Designing a minibinder for a PB1 domain-containing protein

The target is a PB1 domain-containing protein from Percomorphaceae.

Target sequence: MHTAGMLASNGSIMDLDSELVKIKAHYRGDMLIADLAATVNFVELREEVRKMCSVAKQQPITLKWIDDEGDPCTISSQMELEEAFRIYNRTKRSGLLLHVFPSIPERPGMPCPGEDSE

Starting binder sequence: QLRLRRRGDFEIDEQDLKALWILFDDYQAEEARQFELWLAMKRAKFERKHGGSPGWEAQFERRRARWTAMFEREAAAREAEFRADIEKLRRAMQ

A model of the two together, with the target as the first chain:
């Protein structure tokens, strides 16, 4: 049996066979909007979001969302992304709202170089 | 192939704004937990290097107080920035 989608296995194979999830990612008062396949690659998504938000290359980001019980959650893996999509599909919201944060402040508090190391 | 688009229109509602606040508060709490862990590591290192000296605890407390003041200023700055971000979104909802 031929699969009509073999030529589309480029980097977007999930676009052919997946339910679409509308993502609304907030950063610094701006929204990034996309319709994504439920099997979208998390690492690629996080990198594209980081790039579009103009976050420094060395600054990792964290994606947070609110689950169906109202609790804040973090997405830090492919499996967590897919779980968020599954829950989103049950809640019938207009889109999955994500908030984009820097993962670690560059220097929380000021280390005292030379003074503290002794 | 991912295509993300920047939108400033009314794809945002009041429930989304409430969710953004909850997520921001959670983020600030996690940053505070990480700061406390960092402080504990710094204290352990300081004690290993200076624990034989009288008054080492008071010396560390002065450092802790400086670092805590800096962390609190940064946390307040993040909140001020987030509040401005929310106002930007509210204006876009009109």
């Amino acid at each position: 049996m031929h699969t009509a989608g073999m030529l589309a296995s480029n980097g977007s194979i999930m676009d052919l066979d997946s339910e679409l999830v509308k993502i609304k990612a907030h950063y610094r008062g701006d929204m990034l909007i996309a319709d994504l396949a439920a099997t979208v690659n998390f690492v690629e998504l996080r990198e594209e979001v980081r790039k579009m938000c103009s976050v420094a290359k060395q600054q990792p980001i964290t994606l947070k969302w609110i689950d169906d019980e109202g609790d804040p959650c973090t997405i830090s893996s492919q499996m967590e992304l897919e779980e968020a999509f599954r829950i989103y599909n049950r809640t019938k919201r207009s889109g999955l709202l994500l908030h984009v944060f820097p993962s670690i402040p560059e220097r929380p508090g000021m280390p005292c170089p030379g003074e503290d190391s002794e | 192939q991912l295509r993300l688009r920047r939108r400033g229109d009314f794809e945002i509602d009041e429930q989304d704004l409430k969710a953004l606040w909850i997520l921001f508060d959670d983020y600030q709490a996690e940053e505070a937990r990480q700061f406390e862990l960092w402080l504990a590591m710094k204290r352990a290192k300081f004690e290993r290097k200076h624990g034989g000296s009288p008054g080492w605890e008071a010396q560390f407390e002065r450092r802790r107080a400086r670092w805590t003041a800096m962390f609190e200023r940064e946390a307040a700055a993040r909140e001020a920035e987030f509040r401005a971000d929310i106002e930007k979104l509210r204006r876009a909802m009109q």

Every structure and effect described here is a computed prediction, with no binding measurements behind it.

What happens when the starting binder receives L4V and F82H? The modelled interface improves greatly, and this mutant becomes the baseline. Leu4, in the binder's opening loop, lay against target Glu48, Val49 and Met52. In a shifted pose, Val4 and binder Arg3 instead form backbone hydrogen bonds with target Asp35, suggesting better pairing with that strand. In the second helix, His82 only grazes target His99, where Phe82 packed. Either mutation could drive the gain.

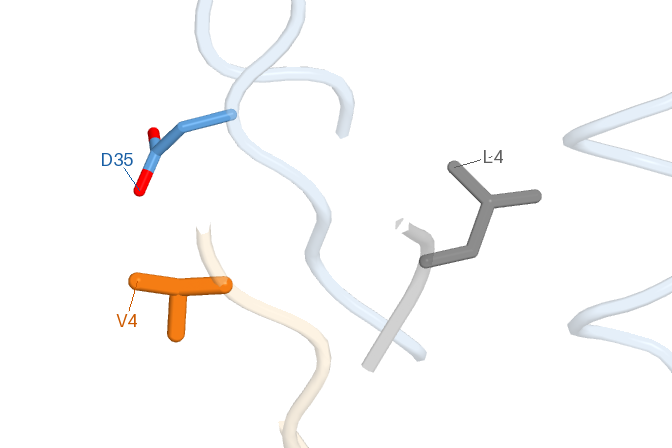
L4V near target Asp35, with the old binder overlaid on the new pose; the old side chain is gray, the new one orange and target residues blue. Only one of the repeated predictions is pictured each time, with dashes for its possible hydrogen bonds; only those that persist from model to model count as bonds in the text.

How do Q1R, L20K and K45R fare together? The predicted effect is negative, so the baseline stays. Leu20, in the first helix, nestled against target His26, Leu97 and His99. Lys20 hydrogen-bonds to His26 but loses Leu97 and a backbone bond to His99, so a charge may suit this site poorly. Arg45 gives up a salt bridge to target Asp116, and Arg1 makes no lasting contact.

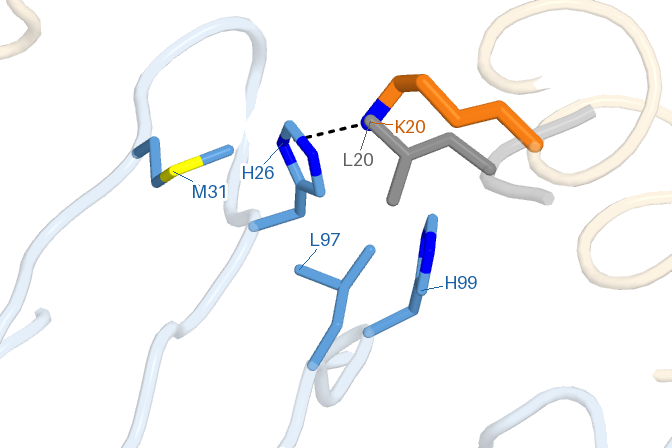
L20K among target His26, Met31, Leu97 and His99.

What if K45R is paired with K49R? The change is predicted to be neutral and is not kept. The bridge from position 45 to target Asp116 disappears again, while Arg49 merely brushes that residue. The bridge seems dispensable, which points to the other mutations in the previous mutant.

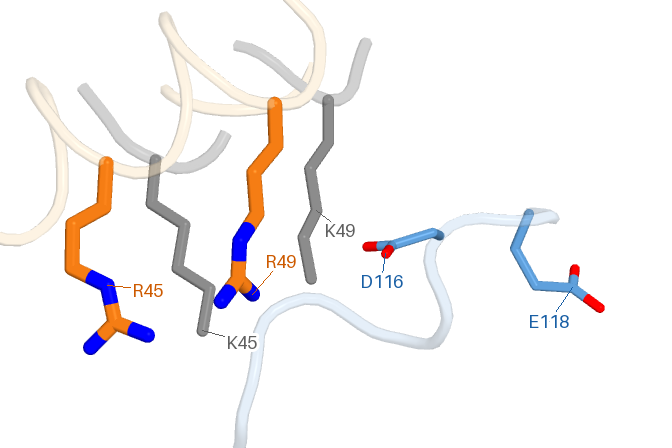
K45R and K49R with target Asp116 and Glu118.

What do Q34H and W38A do in the first helix? They are predicted to be beneficial and join the baseline. His34 loses the packing Gln34 had on target Ile104, and Ala38 skims target Met110 where Trp38 skimmed Pro111. These contacts hardly explain the gain, though elsewhere binder Glu30 acquires a salt bridge to target Lys64.

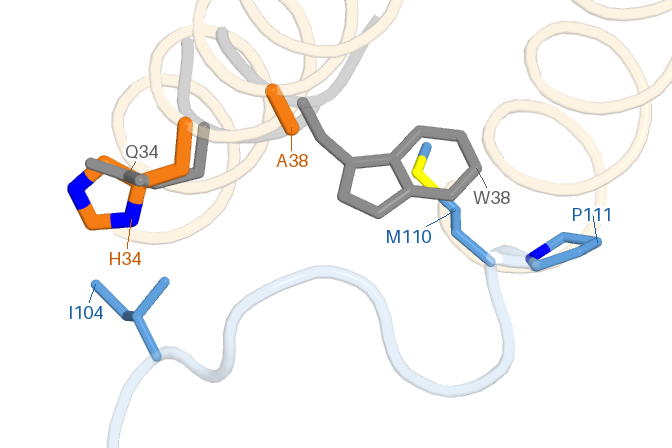
W38A and Q34H with target Ile104, Met110 and Pro111.

Where do R7A, E30N and E31R lead? The modelled interface improves, making this the new baseline. Arg7 bridged to target Asp30 and lay on Leu32. As the pose shifts, Ala7 bonds to the backbone of target Met31 and packs on Met31 and Ile33, so a small side chain may let the loop settle against the strand. Arg31 gains packing on target Ile104, while Asn30 surrenders the Lys64 bridge. Their separate contributions are unknown.

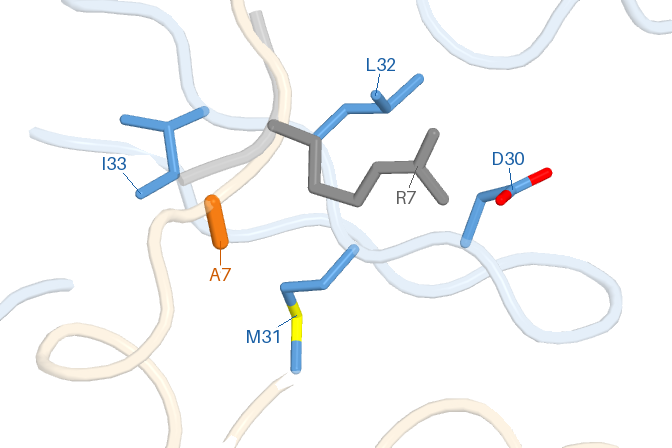
R7A beside target Asp30, Met31, Leu32 and Ile33.

What follows from A7V and D85K? The predicted effect is strongly negative, and both are dropped. No reliable pose emerges, so any explanation is tentative. Branched valine might crowd the spot where Ala7 meets target Met31 and Ile33. Lysine might be repelled by target Arg28, against which Asp85 rested.

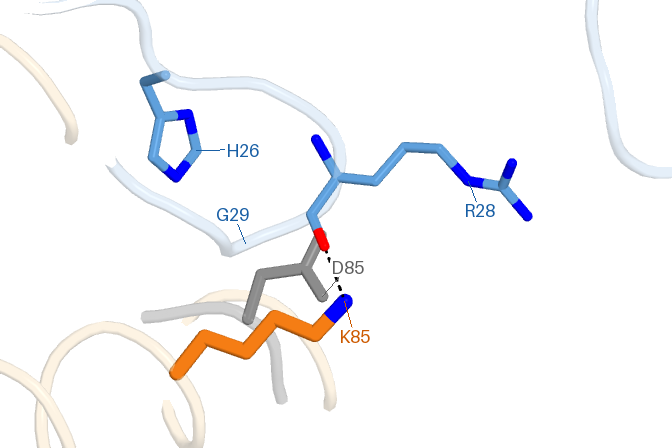
D85K with target His26, Arg28 and Gly29.

What about restoring the original residues through A7R and A38W? This is predicted to be deleterious, so both alanines remain. Trp38 extends the packing on target Pro108 and Gly109 to Met110 and Pro111, but Arg7 loses the backbone bond to target Met31 and the packing on Ile33. The loss at the strand may outweigh the added surface.

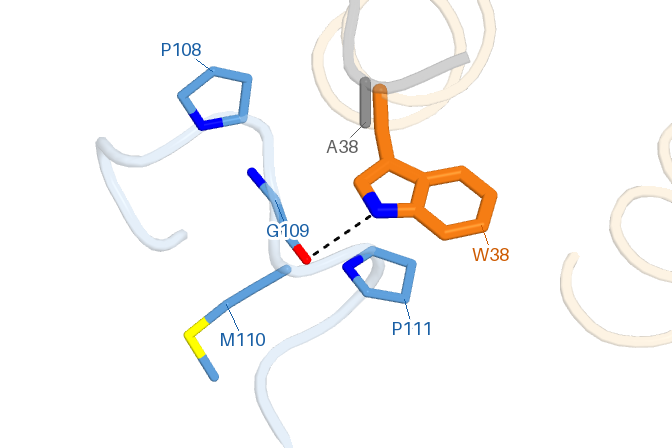
A38W along target Pro108, Gly109, Met110 and Pro111.

Does it matter if E11D and D16E swap acid lengths? The predicted effect is neutral, and neither is adopted. Asp11 keeps the backbone bond to target Lys24 and the contact with Ile33. Glu16 still bridges to Lys24 and touches target Leu97, though the Arg93 bridge goes. Either acid appears adequate.

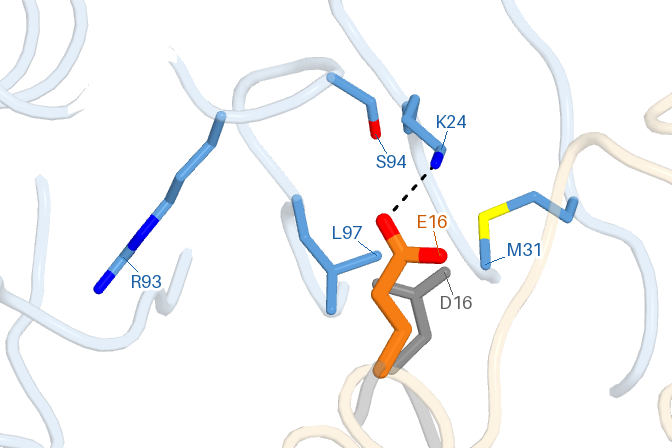
D16E with target Lys24, Met31, Arg93, Ser94 and Leu97.

How does the binder respond to E11Y, L23V and Y27M? The modelled interface deteriorates sharply, and the baseline stands. Tyr11 adds contacts with target Lys22 and Ser94. Val23 reaches target Phe101 but lets go of Lys64, Trp65 and Pro72, while Met27 loses target Ile104 and the hydrogen bond to the Pro102 backbone. The pose shifts, perhaps because valine underfills the leucine's site and is less suited to a helix.

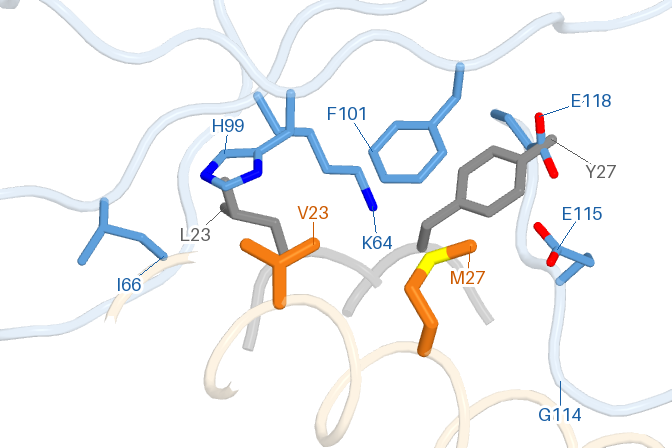
L23V and Y27M with target residues including Lys64, Ile66, His99 and Phe101.

What comes of trading charges for hydrophobic side chains with R6I and K88L? The pair is predicted to be highly deleterious and is discarded. Arg6 in the loop and Lys88 in the second helix both formed salt bridges with target Asp30. Ile6 only grazes target Met31, and Leu88 has no stable partner. Leaving Asp30 without these positive neighbors is a plausible cause.

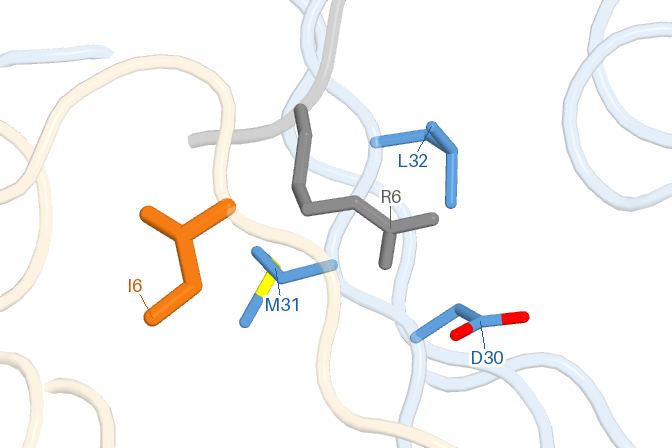
R6I near target Asp30, Met31 and Leu32.

And N30T with R63E? The modelled interface is about as good as before, so the baseline is retained. Thr30 packs on target Ile104, which Asn30 only brushed. Glu63 forfeits the salt bridge to target Glu118, suggesting that this link to the target's tail matters little.

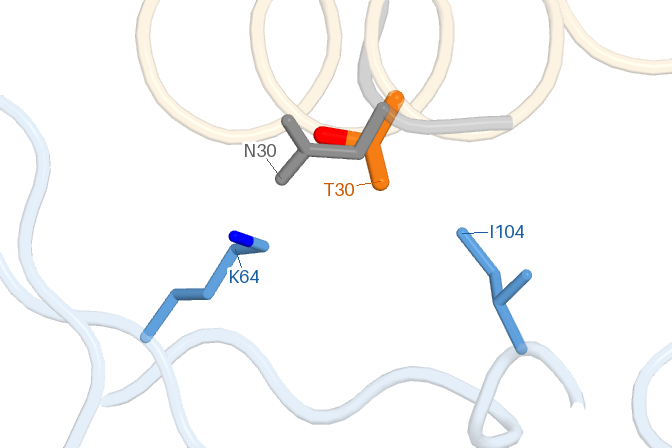
N30T with target Lys64 and Ile104.

What is the effect of N30L and A38V? It is predicted to be neutral, and they are set aside. Leu30, like asparagine, stays at the fringe of target Lys64 and Ile104. Val38 keeps target Pro108 but loses Gly109. Extra hydrophobic bulk seems to offer little here.

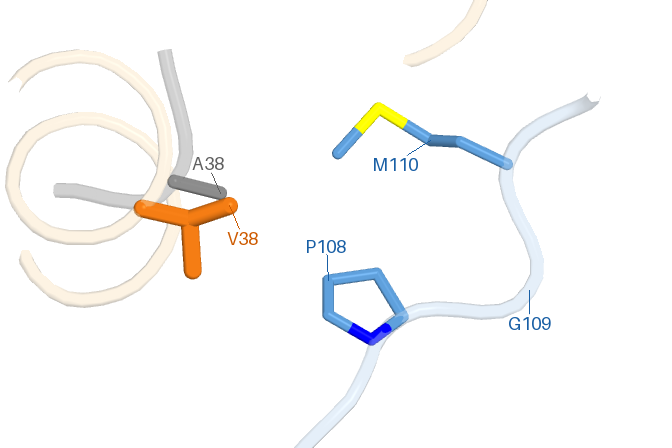
A38V beside target Pro108, Gly109 and Met110.

How do the neighboring mutations A19P and L20W turn out? The predicted effect is markedly negative, leaving the baseline in place. Pro19 packs more closely than alanine on target Ile66, but proline lacks the amide hydrogen used in helical bonding. Trp20 reaches target Met31 while losing Leu97 and the backbone bond to His99, as Lys20 did. Helix strain, excess bulk or both could be responsible.

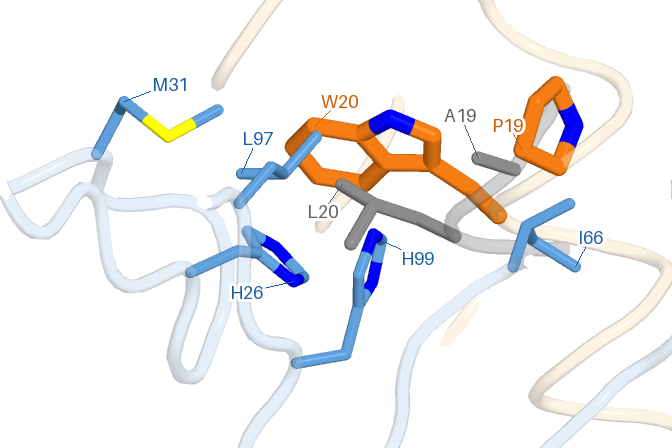
L20W and A19P with target His26, Met31, Ile66, Leu97 and His99.

What does L2A do alongside D16E? The outcome is predicted to be neutral, and neither is carried forward. Ala2 largely gives up the packing of Leu2 on target Ala34, Leu36 and Glu48, and Glu16 again keeps target Lys24 but not Arg93. The very start of the binder appears forgiving.

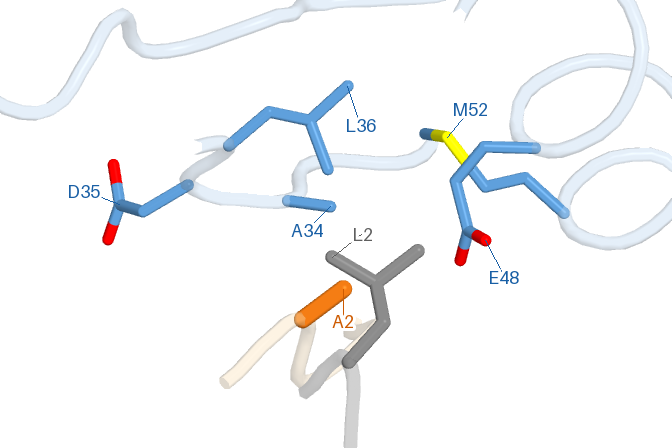
L2A with target Ala34, Asp35, Leu36, Glu48 and Met52.

What if F24Y and F35W enlarge aromatic rings in the first helix? The modelled interface deteriorates greatly, so the phenylalanines stay. Phe24 packed on target Phe101, which Tyr24 scarcely reaches. Phe35 lay on target Met110 and Pro111, whereas Trp35 finds no steady contact, and binder Ala38 and Leu39 also lose their hold on that loop. One or both sites may be too snug for a larger ring.

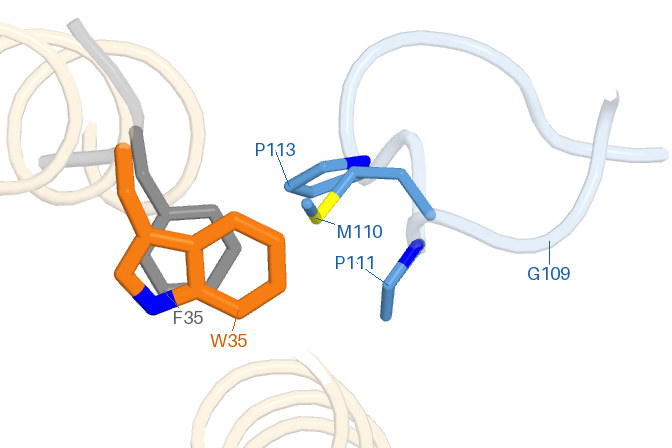
F35W with target Gly109, Met110, Pro111 and Pro113.

How do A7R and A38W behave when I12L accompanies them? The predicted effect is negative, and the mutant is dropped. Leu12 preserves the isoleucine's contact with target Met31. Arg7 again lacks the Met31 backbone bond, and this time Trp38 hardly meets target Pro108. The result supports the alanines as a pair without separating their roles.

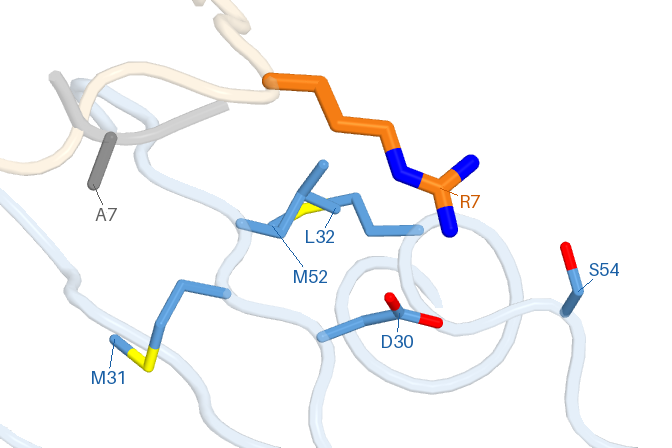
A7R with target Asp30, Met31, Leu32, Met52 and Ser54, the old binder overlaid on the new pose.

What results from R5Y and L39E? They are predicted to be neutral and are not retained. Tyr5 removes a like-charge encounter with target Lys22 while preserving the backbone bond and packing with Ile33. Glu39 loses the leucine's contact with target Met110. Both changes may be minor, or they may cancel.

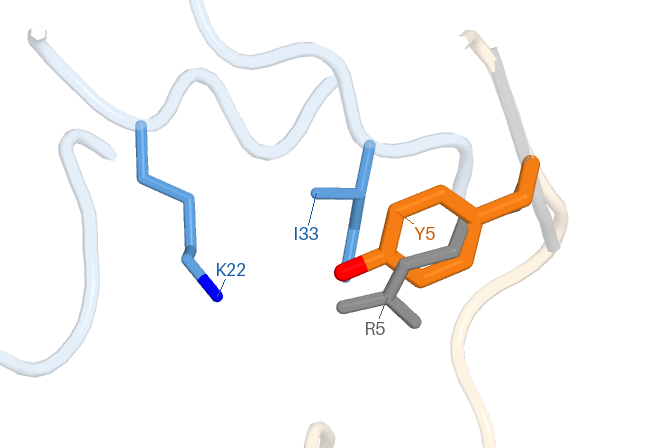
R5Y beside target Lys22 and Ile33.

What happens with Y27F, R66N and E81Q? The modelled interface deteriorates, and the baseline holds. Lacking a hydroxyl, Phe27 cannot hydrogen-bond to the target Pro102 backbone; it keeps Phe101 and trades Ile104 for Lys64. In the second helix, Asn66 loses the salt bridge to target Glu115, and Gln81 the one to Arg28. Any of these losses might contribute.

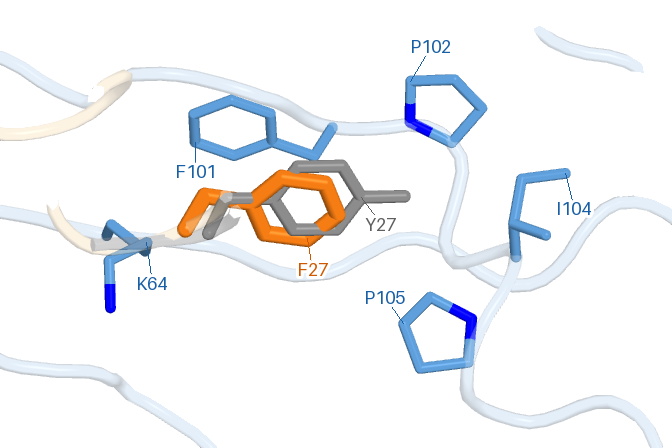
Y27F with target Lys64, Phe101, Pro102, Ile104 and Pro105.

And what of Y27N, L37F and R66Y? The predicted effect is neutral, so the baseline is unchanged. Asn27 packs on target Lys64 and Phe101 without the Pro102 bond, and Tyr66 loses the Glu115 bridge. Since those losses are tolerated here, E81Q becomes a suspect in the previous mutant, although the firmer packing of Phe37 on target Pro108 could be compensating.

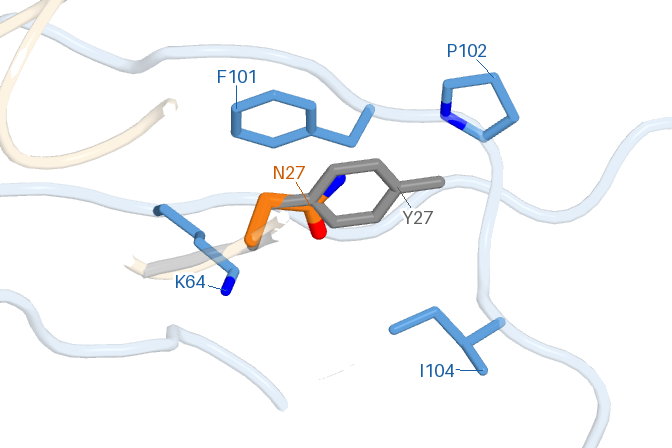
Y27N with target Lys64, Phe101, Pro102 and Ile104.

The best design carries L4V, R7A, E30N, E31R, Q34H, W38A and F82H. Its modelled interface is confidently predicted and far better than the starting one.

Final binder sequence: QLRVRRAGDFEIDEQDLKALWILFDDYQANRARHFELALAMKRAKFERKHGGSPGWEAQFERRRARWTAMFEREAAAREAEHRADIEKLRRAMQ

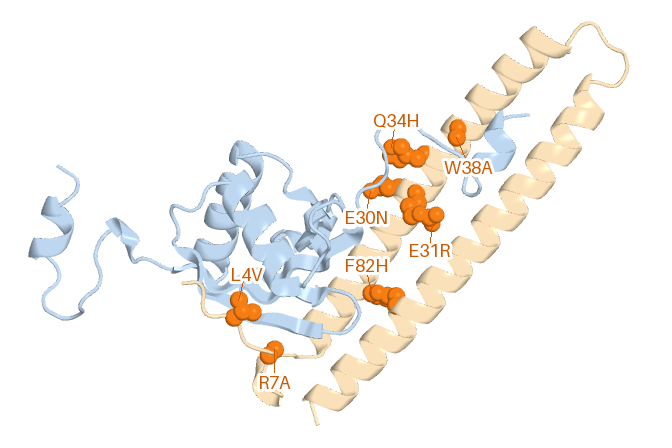
The final complex, with the target pale blue, the binder pale orange and side chains that differ from the start as orange spheres.

What does this target want from a binder? With the caution that mutations were tested in groups, the predictions favor a loop that pairs its backbone with target Met31 and Ile33, with a small alanine at binder position 7. Along the first helix they favor Leu20 against target His26, Leu97 and His99, Leu23 against target Ile66 and Pro72, Phe24 against target Phe101, and Phe35 and a compact residue 38 against the target loop from Pro108 to Pro111.

They also favor complementary charges: binder Arg6 and Lys88 at target Asp30, an acid at binder position 16 for target Lys24, and probably binder Glu81 and Asp85 near target Arg28. Binder positions 2 and 30 and individual salt bridges to the target's acidic tail look more flexible. The changes to avoid, on these predictions, are bulk at position 7, charge or a large ring at 20, proline at 19, a shorter side chain at 23, enlarged rings at 24 and 35, and removal or reversal of the charges facing target Arg28 and Asp30.